Interviewer: The target is a CheW-like domain-containing protein.

Target sequence: MAGRLYLQFRLGADRYALDVHDVIEVLPLPALKRLPEAPAWVAGLYAHRGELLPVLDLSQLAFGHSAPRRTSTRLVLVRYRVDAQAIEQHLGLILEQATHTLRRDPAAFRDYELDNGAARYLGPVLEDEQGLLQRVAVDQLLTDEARERLLRDAGSAA

Starting binder: MSEEEYEKEYEEKLEEFRELLKSSDEDPYELAREFIRQNKGFGDEDDLKEFYFDMVLIVVEFLQ

Predicted complex (target, then binder):
């Protein structure tokens, strides 16, 4: 019961943590409406409760190859906000092995001064009995250019 | 309630939910939300959030 709740997922062999407070829902991975001329890491659109959401393939975004379409690969809907004053917007994420939660002390994640390059959404790292676990920052998933292109019609106050 | 009693009740409630999924034709996500509403006394807000997400993971497996 102590600690903060995270949804664990993988990109390949590497483990990541997504703060459950950012999660709207976890769903089986559906067929998506493809977007012509979208970047490869934009998997398509998903209709959720009357709203069309862009869906990102995080394996493609981070490592340049599509997430395998396994039964443990899930569509995870998240709350996206470019900053504290921005209107909340919604994204879908394709996440491999998004199949259980875990509780960890947020203070146990350390900044190892890793150069994550352009992957600003990759945060500090915690070591546990299963190895390294890296936190993902939803608010850093999109560059300003990508946010304006994918979420422009949602009325962002930026 | 002791930690052992809580964990036992937690697993019993998850099993109850699994049986509800098998016996109902309602939207399984709505069943999960209703199950939480009927069990709000089971724990604090963080406990209920964890329980909800475990139920959602069961729902995803059920739908596959």
């Amino acid at each position: 019961m102590a600690g903060r709740l995270y949804l664990q997922f993988r990109l390949g062999a590497d483990r990541y943590a997504l703060d459950v407070h950012d999660v709207i829902e976890v769903l089986p991975l559906p067929a998506l409406k493809r977007l012509p001329e979208a970047p490869a890491w934009v998997a398509g659109l998903y209709a959720h409760r009357g709203e069309l959401l862009p869906v990102l393939d995080l394996s493609q975004l981070a490592f340049g190859h599509s997430a395998p379409r396994r039964t443990s690969t899930r569509l995870v809907l998240v709350r996206y906000r470019v900053d504290a004053q921005a209107i909340e917007q919604h994204l879908g994420l394709i996440l491999e092995q998004a199949t259980h939660t875990l509780r960890r002390d947020p203070a146990a994640f350390r900044d190892y001064e890793l150069d994550n390059g352009a992957a600003r959404y990759l945060g500090p790292v915690l070591e546990d009995e299963q190895g390294l676990l890296q936190r993902v920052a939803v608010d850093q998933l999109l560059t300003d250019e990508a946010r304006e292109r994918l979420l422009r019609d949602a009325g962002s106050a930026a | 309630m002791s930690e052992e009693e809580y964990e036992k009740e937690y697993e019993e409630k998850l099993e109850e939910f699994r049986e509800l999924l098998k016996s109902s034709d309602e939207d399984p996500y709505e069943l999960a939300r209703e199950f939480i509403r009927q069990n709000k006394g089971f724990g604090d807000e963080d406990d209920l959030k964890e329980f909800y997400f475990d139920m959602v993971l069961i729902v995803v497996e059920f739908l596959q």

All structures and binding effects here are computed predictions, not experimental measurements.

Might E3P, which replaces a binder glutamate in helix 1 with no steady target contact, be expected to weaken binding?

Designer: No; predicted binding is similar. Proline makes no lasting contact either, and is probably tolerated because it sits so near the start of the helix. The starting design remains our reference, the best design so far.

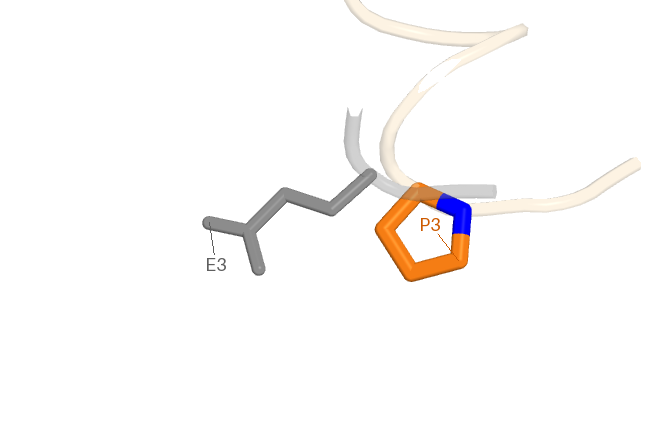
E3P, with the old side chain gray and the new one orange; target residues, otherwise blue, are too distant to appear. Only one of the repeated predictions is pictured each time, with dashes for its possible hydrogen bonds; the text follows the consensus of the predictions, so the two can differ.

Interviewer: Binder F53, in helix 3, rests against target V20, V23 and V26. Does F53H hurt binding?

Designer: Yes, predicted binding suffers greatly, and the mutant cannot be placed reliably on the target. Histidine is probably too polar for this cluster of valines.

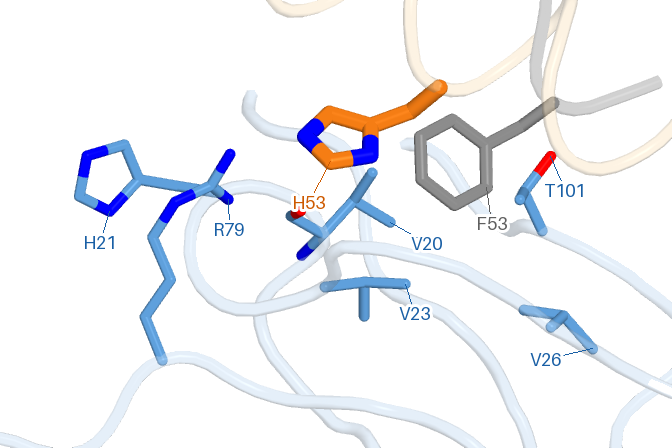
F53H beside target V20, V23 and V26.

Interviewer: In the same helix, K49 touches target V20, while L57 meets target T99 and H100. What is the expected outcome of K49V/L57Q?

Designer: Probably much diminished binding, with no dependable bound arrangement. Making the leucine polar may spoil its packing, and valine favors helices less than lysine does, but neither replacement can be singled out.

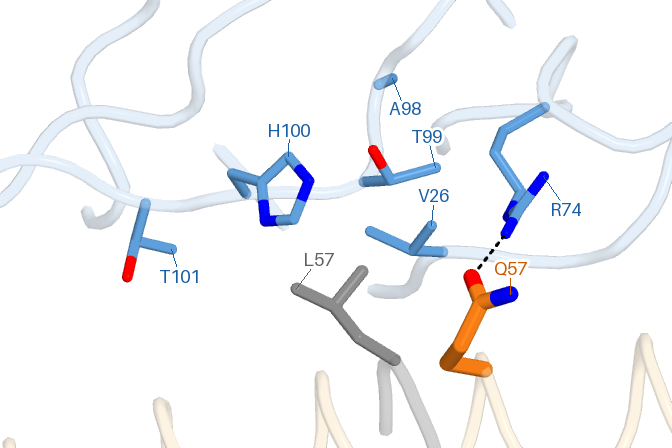
L57Q near target V26, T99 and H100.

Interviewer: Binder Y29, in helix 2, lies against target E25 and L27 and hydrogen bonds to the backbone of target V26. Does Y29A render the binder less effective?

Designer: Yes, far less effective in the prediction, and its placement becomes uncertain. Alanine has neither the ring for packing nor the hydroxyl for hydrogen bonding, so an anchor is likely lost.

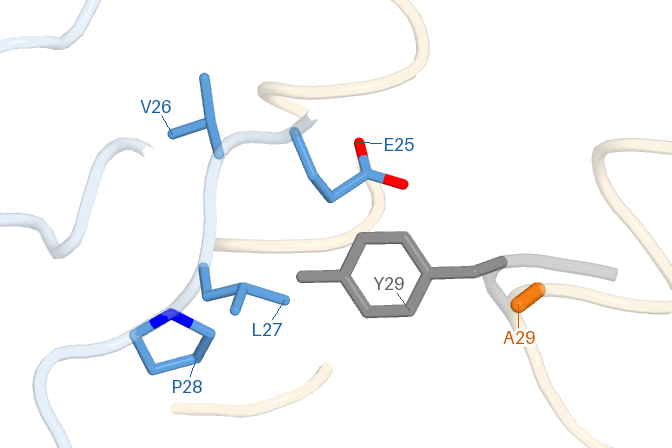
Y29A laid onto the reference pose, with target E25, V26 and L27.

Interviewer: Binder Y6, in helix 1, has no stable contact with the target. Might the Y6T mutant be expected to bind more poorly?

Designer: Yes, poorer binding is expected. Threonine makes no stable contact either, so the interface does not explain it. Perhaps a large ring here supports the binder's own fold.

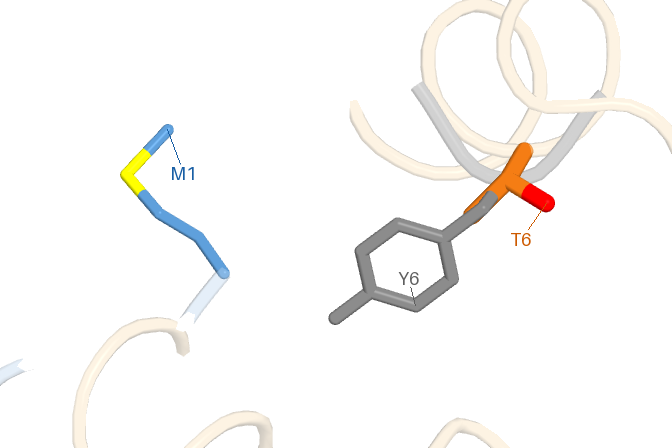
Y6T near target M1.

Interviewer: Y6I/R33L changes that tyrosine along with binder R33 in helix 2, which forms a salt bridge with target E25 and sits near the similarly charged target R49. Does the pair hurt binding?

Designer: Yes, severely, according to the prediction, and no clear binding mode emerges. Losing the salt bridge could matter, as could losing the ring at position 6; their effects cannot be separated.

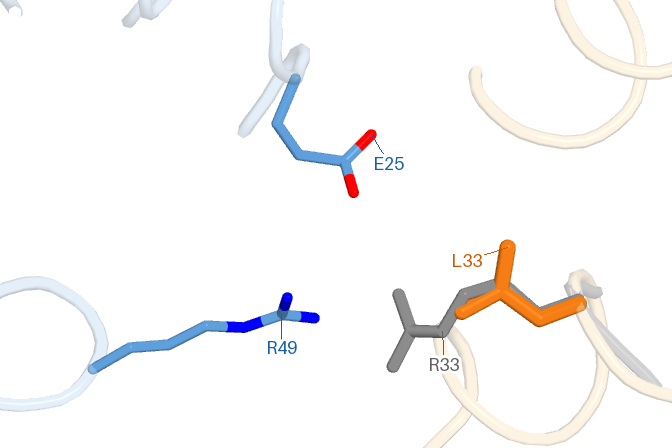
R33L laid onto the reference pose, with target E25 and R49.

Interviewer: Back at binder F53, among the target valines, what is the expected outcome of F53Y?

Designer: Probably greatly diminished binding, without a trustworthy pose. Tyrosine adds only a hydroxyl, which suggests, as histidine does, that this patch accepts polar groups poorly. Crowding may also contribute.

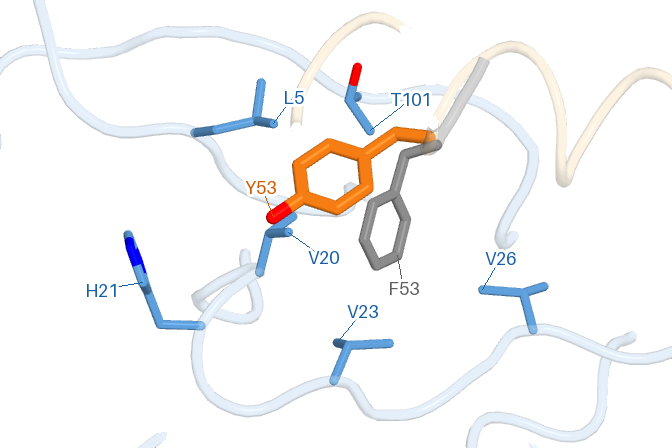
F53Y laid onto the reference pose, with target V20, V23 and V26.

Interviewer: Binder V56, in helix 3, touches target V26, and the terminal Q64 contacts target T71 and hydrogen bonds to its backbone. Does V56T/Q64Y render the binder less effective?

Designer: No, it is predicted to be far more effective, and becomes the reference. T56 nestles against target E25 and V26 and hydrogen bonds to the V26 backbone. Y64 gives up glutamine's hydrogen bond but lies against target P28 and T71. Elsewhere, binder E3, E7 and R33 gain contacts with target A2, M1 and R49, respectively, while binder K49 leaves target V20 and binder L57 leaves target T99 and H100.

Threonine plausibly helps by adding a hydroxyl within valine's shape, and tyrosine by offering a broad surface to proline, but the gain belongs to the pair.

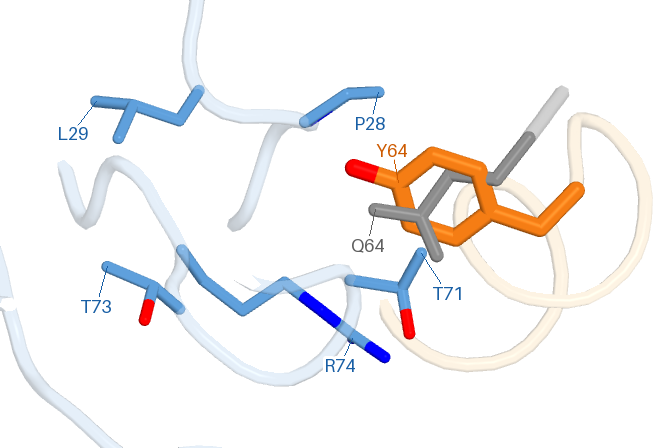
Q64Y beside target P28, T71 and R74.

Interviewer: In this reference, binder F53 touches target L7 and T101 as well as the valines. Might the F53V mutant be expected to bind more poorly?

Designer: No; it is predicted to bind better, and takes over as the reference. V53 keeps only target V20 and V23, but binder E50 now reaches target V20, binder D54 hydrogen bonds to target T101, and binder L57 meets target L7. A smaller side chain that stays nonpolar may let its neighbors settle closer.

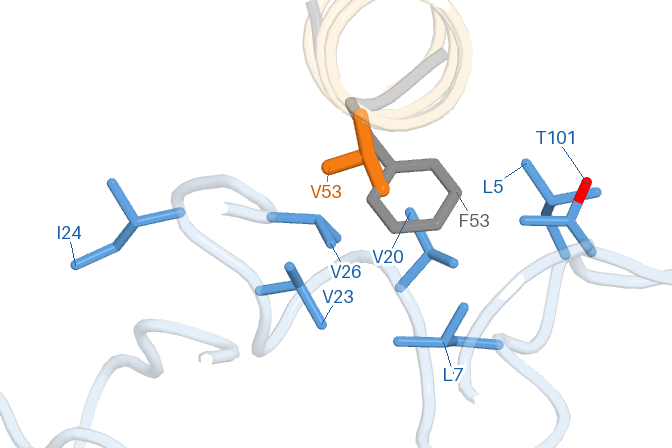
F53V among target L7, V20, V23, V26 and T101.

Interviewer: Binder Y29 still holds target E25, L27 and the V26 backbone. Does Y29K hurt binding?

Designer: Yes, the computed loss is large. Lysine finds no steady partner, despite the negative charge of target E25. As with alanine, the missing ring and hydroxyl are the likely cause.

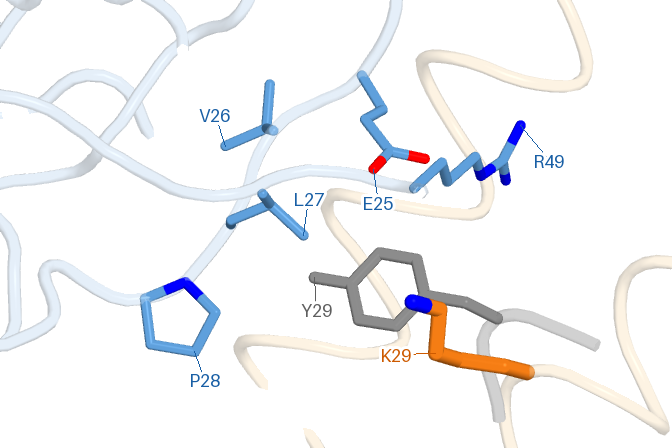
Y29K near target E25, V26 and L27.

Interviewer: Binder K8, in helix 1, has no lasting target contact, while D46, in helix 3, leans on target H21. What is the expected outcome of K8R/D46G?

Designer: Probably unchanged binding, so the reference stays. R8 remains unengaged, G46 only grazes target H21, and binder E3 loses its hold on target M1 and A2. Those contacts seem to contribute little.

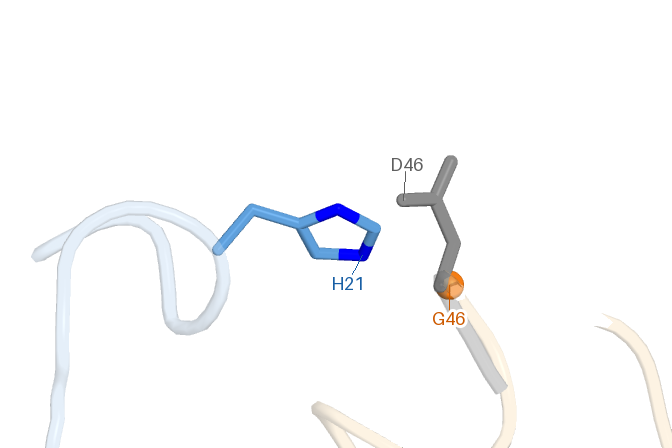
D46G beside target H21.

Interviewer: Binder E61, in helix 3, just brushes target R74 and T99. Does E61D render the binder less effective?

Designer: No; it is modelled as about equally effective, and is not kept. The shorter aspartate forms a salt bridge with target R74, but competition from water may leave that pairing little net value.

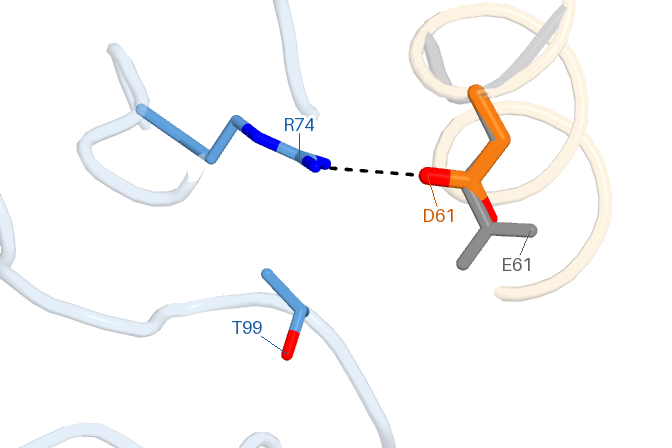
E61D with target R74 and T99.

Interviewer: Binder D46 touches target H21, and binder K49 now sits near the positive charge of target R79. Might D46G/K49H be expected to bind more poorly?

Designer: No; predicted binding is similar, and the reference stands. H49 contacts target V20 and hydrogen bonds to the backbones of target V20 and V23. Meanwhile, G46 scarcely reaches target H21, and binder E3 parts from target M1. The gains and losses may cancel, or all be minor.

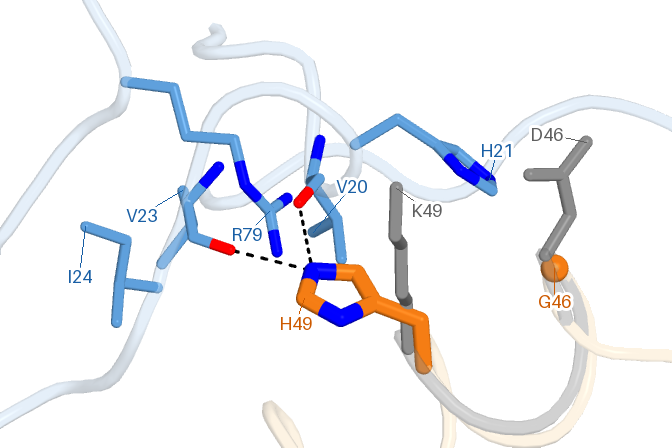
D46G/K49H near target V20, H21, V23 and R79.

Interviewer: In helix 3, binder D54 touches and hydrogen bonds to target T101, while binder T56 contacts target E25 and V26 and bonds to the latter's backbone. Does D54L/T56Y hurt binding?

Designer: Yes, it is predicted to hurt badly. L54 rests on target L5 and T101, and Y56 on target E25 and V26, but the old hydrogen bonds vanish. Binder Y52 also loses its bond to target E25, and binder L57 its contact with target H100. New contacts with target H21 and a salt bridge from binder R33 to target E25 do not compensate. Trading short polar side chains for bulk probably disturbs the fit, though either replacement could dominate.

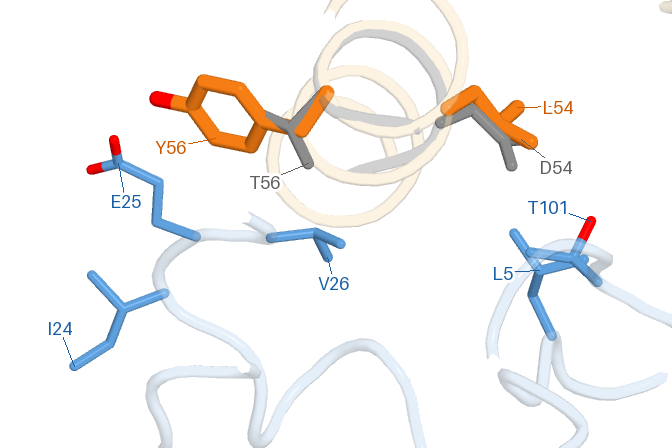
D54L/T56Y beside target L5, E25, V26 and T101.

Interviewer: With binder T56 on target E25 and V26, and binder Y64 on target T71, what is the expected outcome of T56H/Y64M?

Designer: Probably diminished binding. The new residues keep those contacts, including the backbone hydrogen bond, and binder D46 and K49 gain contacts with target H21. However, binder Y29 and Y52 lose theirs with target E25. The larger histidine may displace its neighbors, although methionine could share the blame.

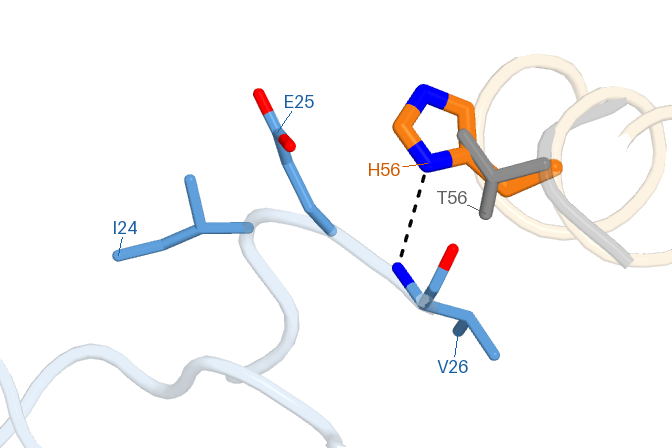
T56H with target I24, E25 and V26.

Interviewer: Does T56Q alone, replacing the threonine bonded to the target V26 backbone, render the binder less effective?

Designer: Yes, less effective by prediction. Q56 still touches target V26 but loses the hydrogen bond, and neither it nor binder Y29 packs against target E25. Added contacts with target H21 and binder R33's restored salt bridge do not make up for it. Glutamine is probably too long for a place that suits compact threonine.

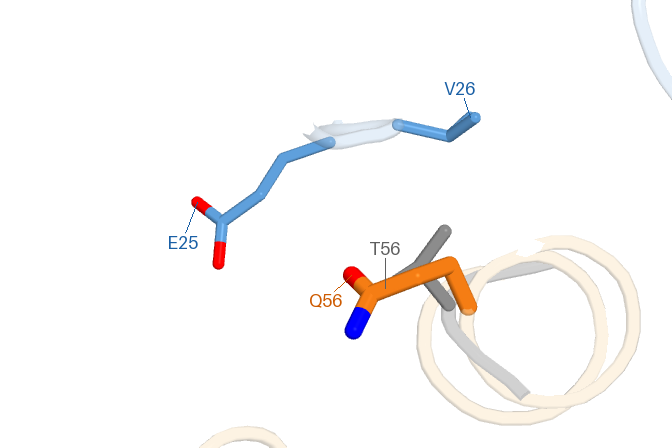
T56Q beside target E25 and V26.

Interviewer: Binder Y6 still has no steady target partner. Might the Y6F mutant be expected to bind more poorly?

Designer: No; similar binding is expected, and the reference is unchanged. F6 picks up a contact with target M1. Set beside the threonine result, this suggests that the ring matters here more than the hydroxyl.

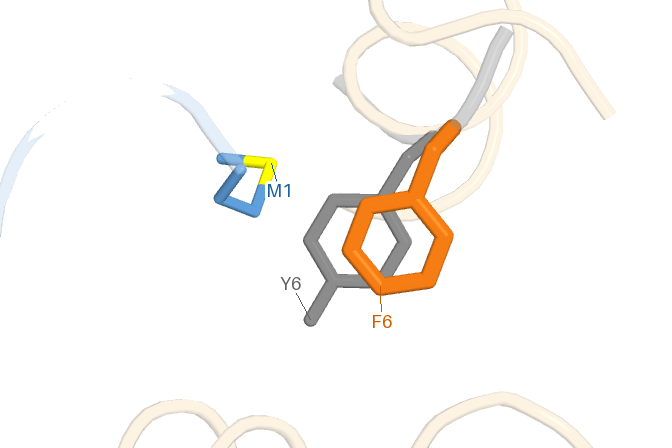
Y6F near target M1.

Interviewer: Which design is best overall?

Designer: The one carrying F53V/V56T/Q64Y. It is predicted to bind far better than the starting design, with a confidently modelled interface.

Final binder: MSEEEYEKEYEEKLEEFRELLKSSDEDPYELAREFIRQNKGFGDEDDLKEFYVDMTLIVVEFLY

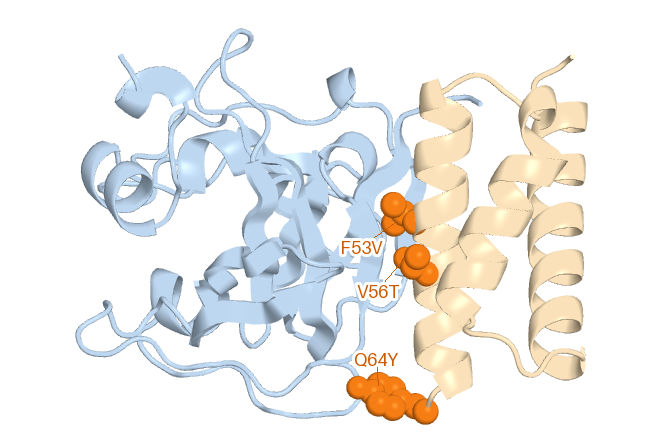
The whole final complex, with the target pale blue, the binder pale orange and the F53V/V56T/Q64Y side chains as orange spheres.

Interviewer: What does this target want from a binder?

Designer: The predictions favor close packing along the target from V20 to P28, secured by hydrogen bonds to the V26 backbone. On the binder, that means tyrosine at 29, compact threonine at 56, and a nonpolar side chain at 53, where valine outdoes phenylalanine. Tyrosine at 64, against target T71, is supported only together with T56. Binder L57, V60 and L63 extend the packing, while E50, Y52 and D54 make polar contacts with target R103, E25 and T101, respectively, though none is tested alone.

The predictions argue against polar rings at binder position 53, long or bulky side chains at 56, and removing the aromatic ring at 29 or 6. Extra polar contacts from positions 49 and 61 bring no clear computed benefit.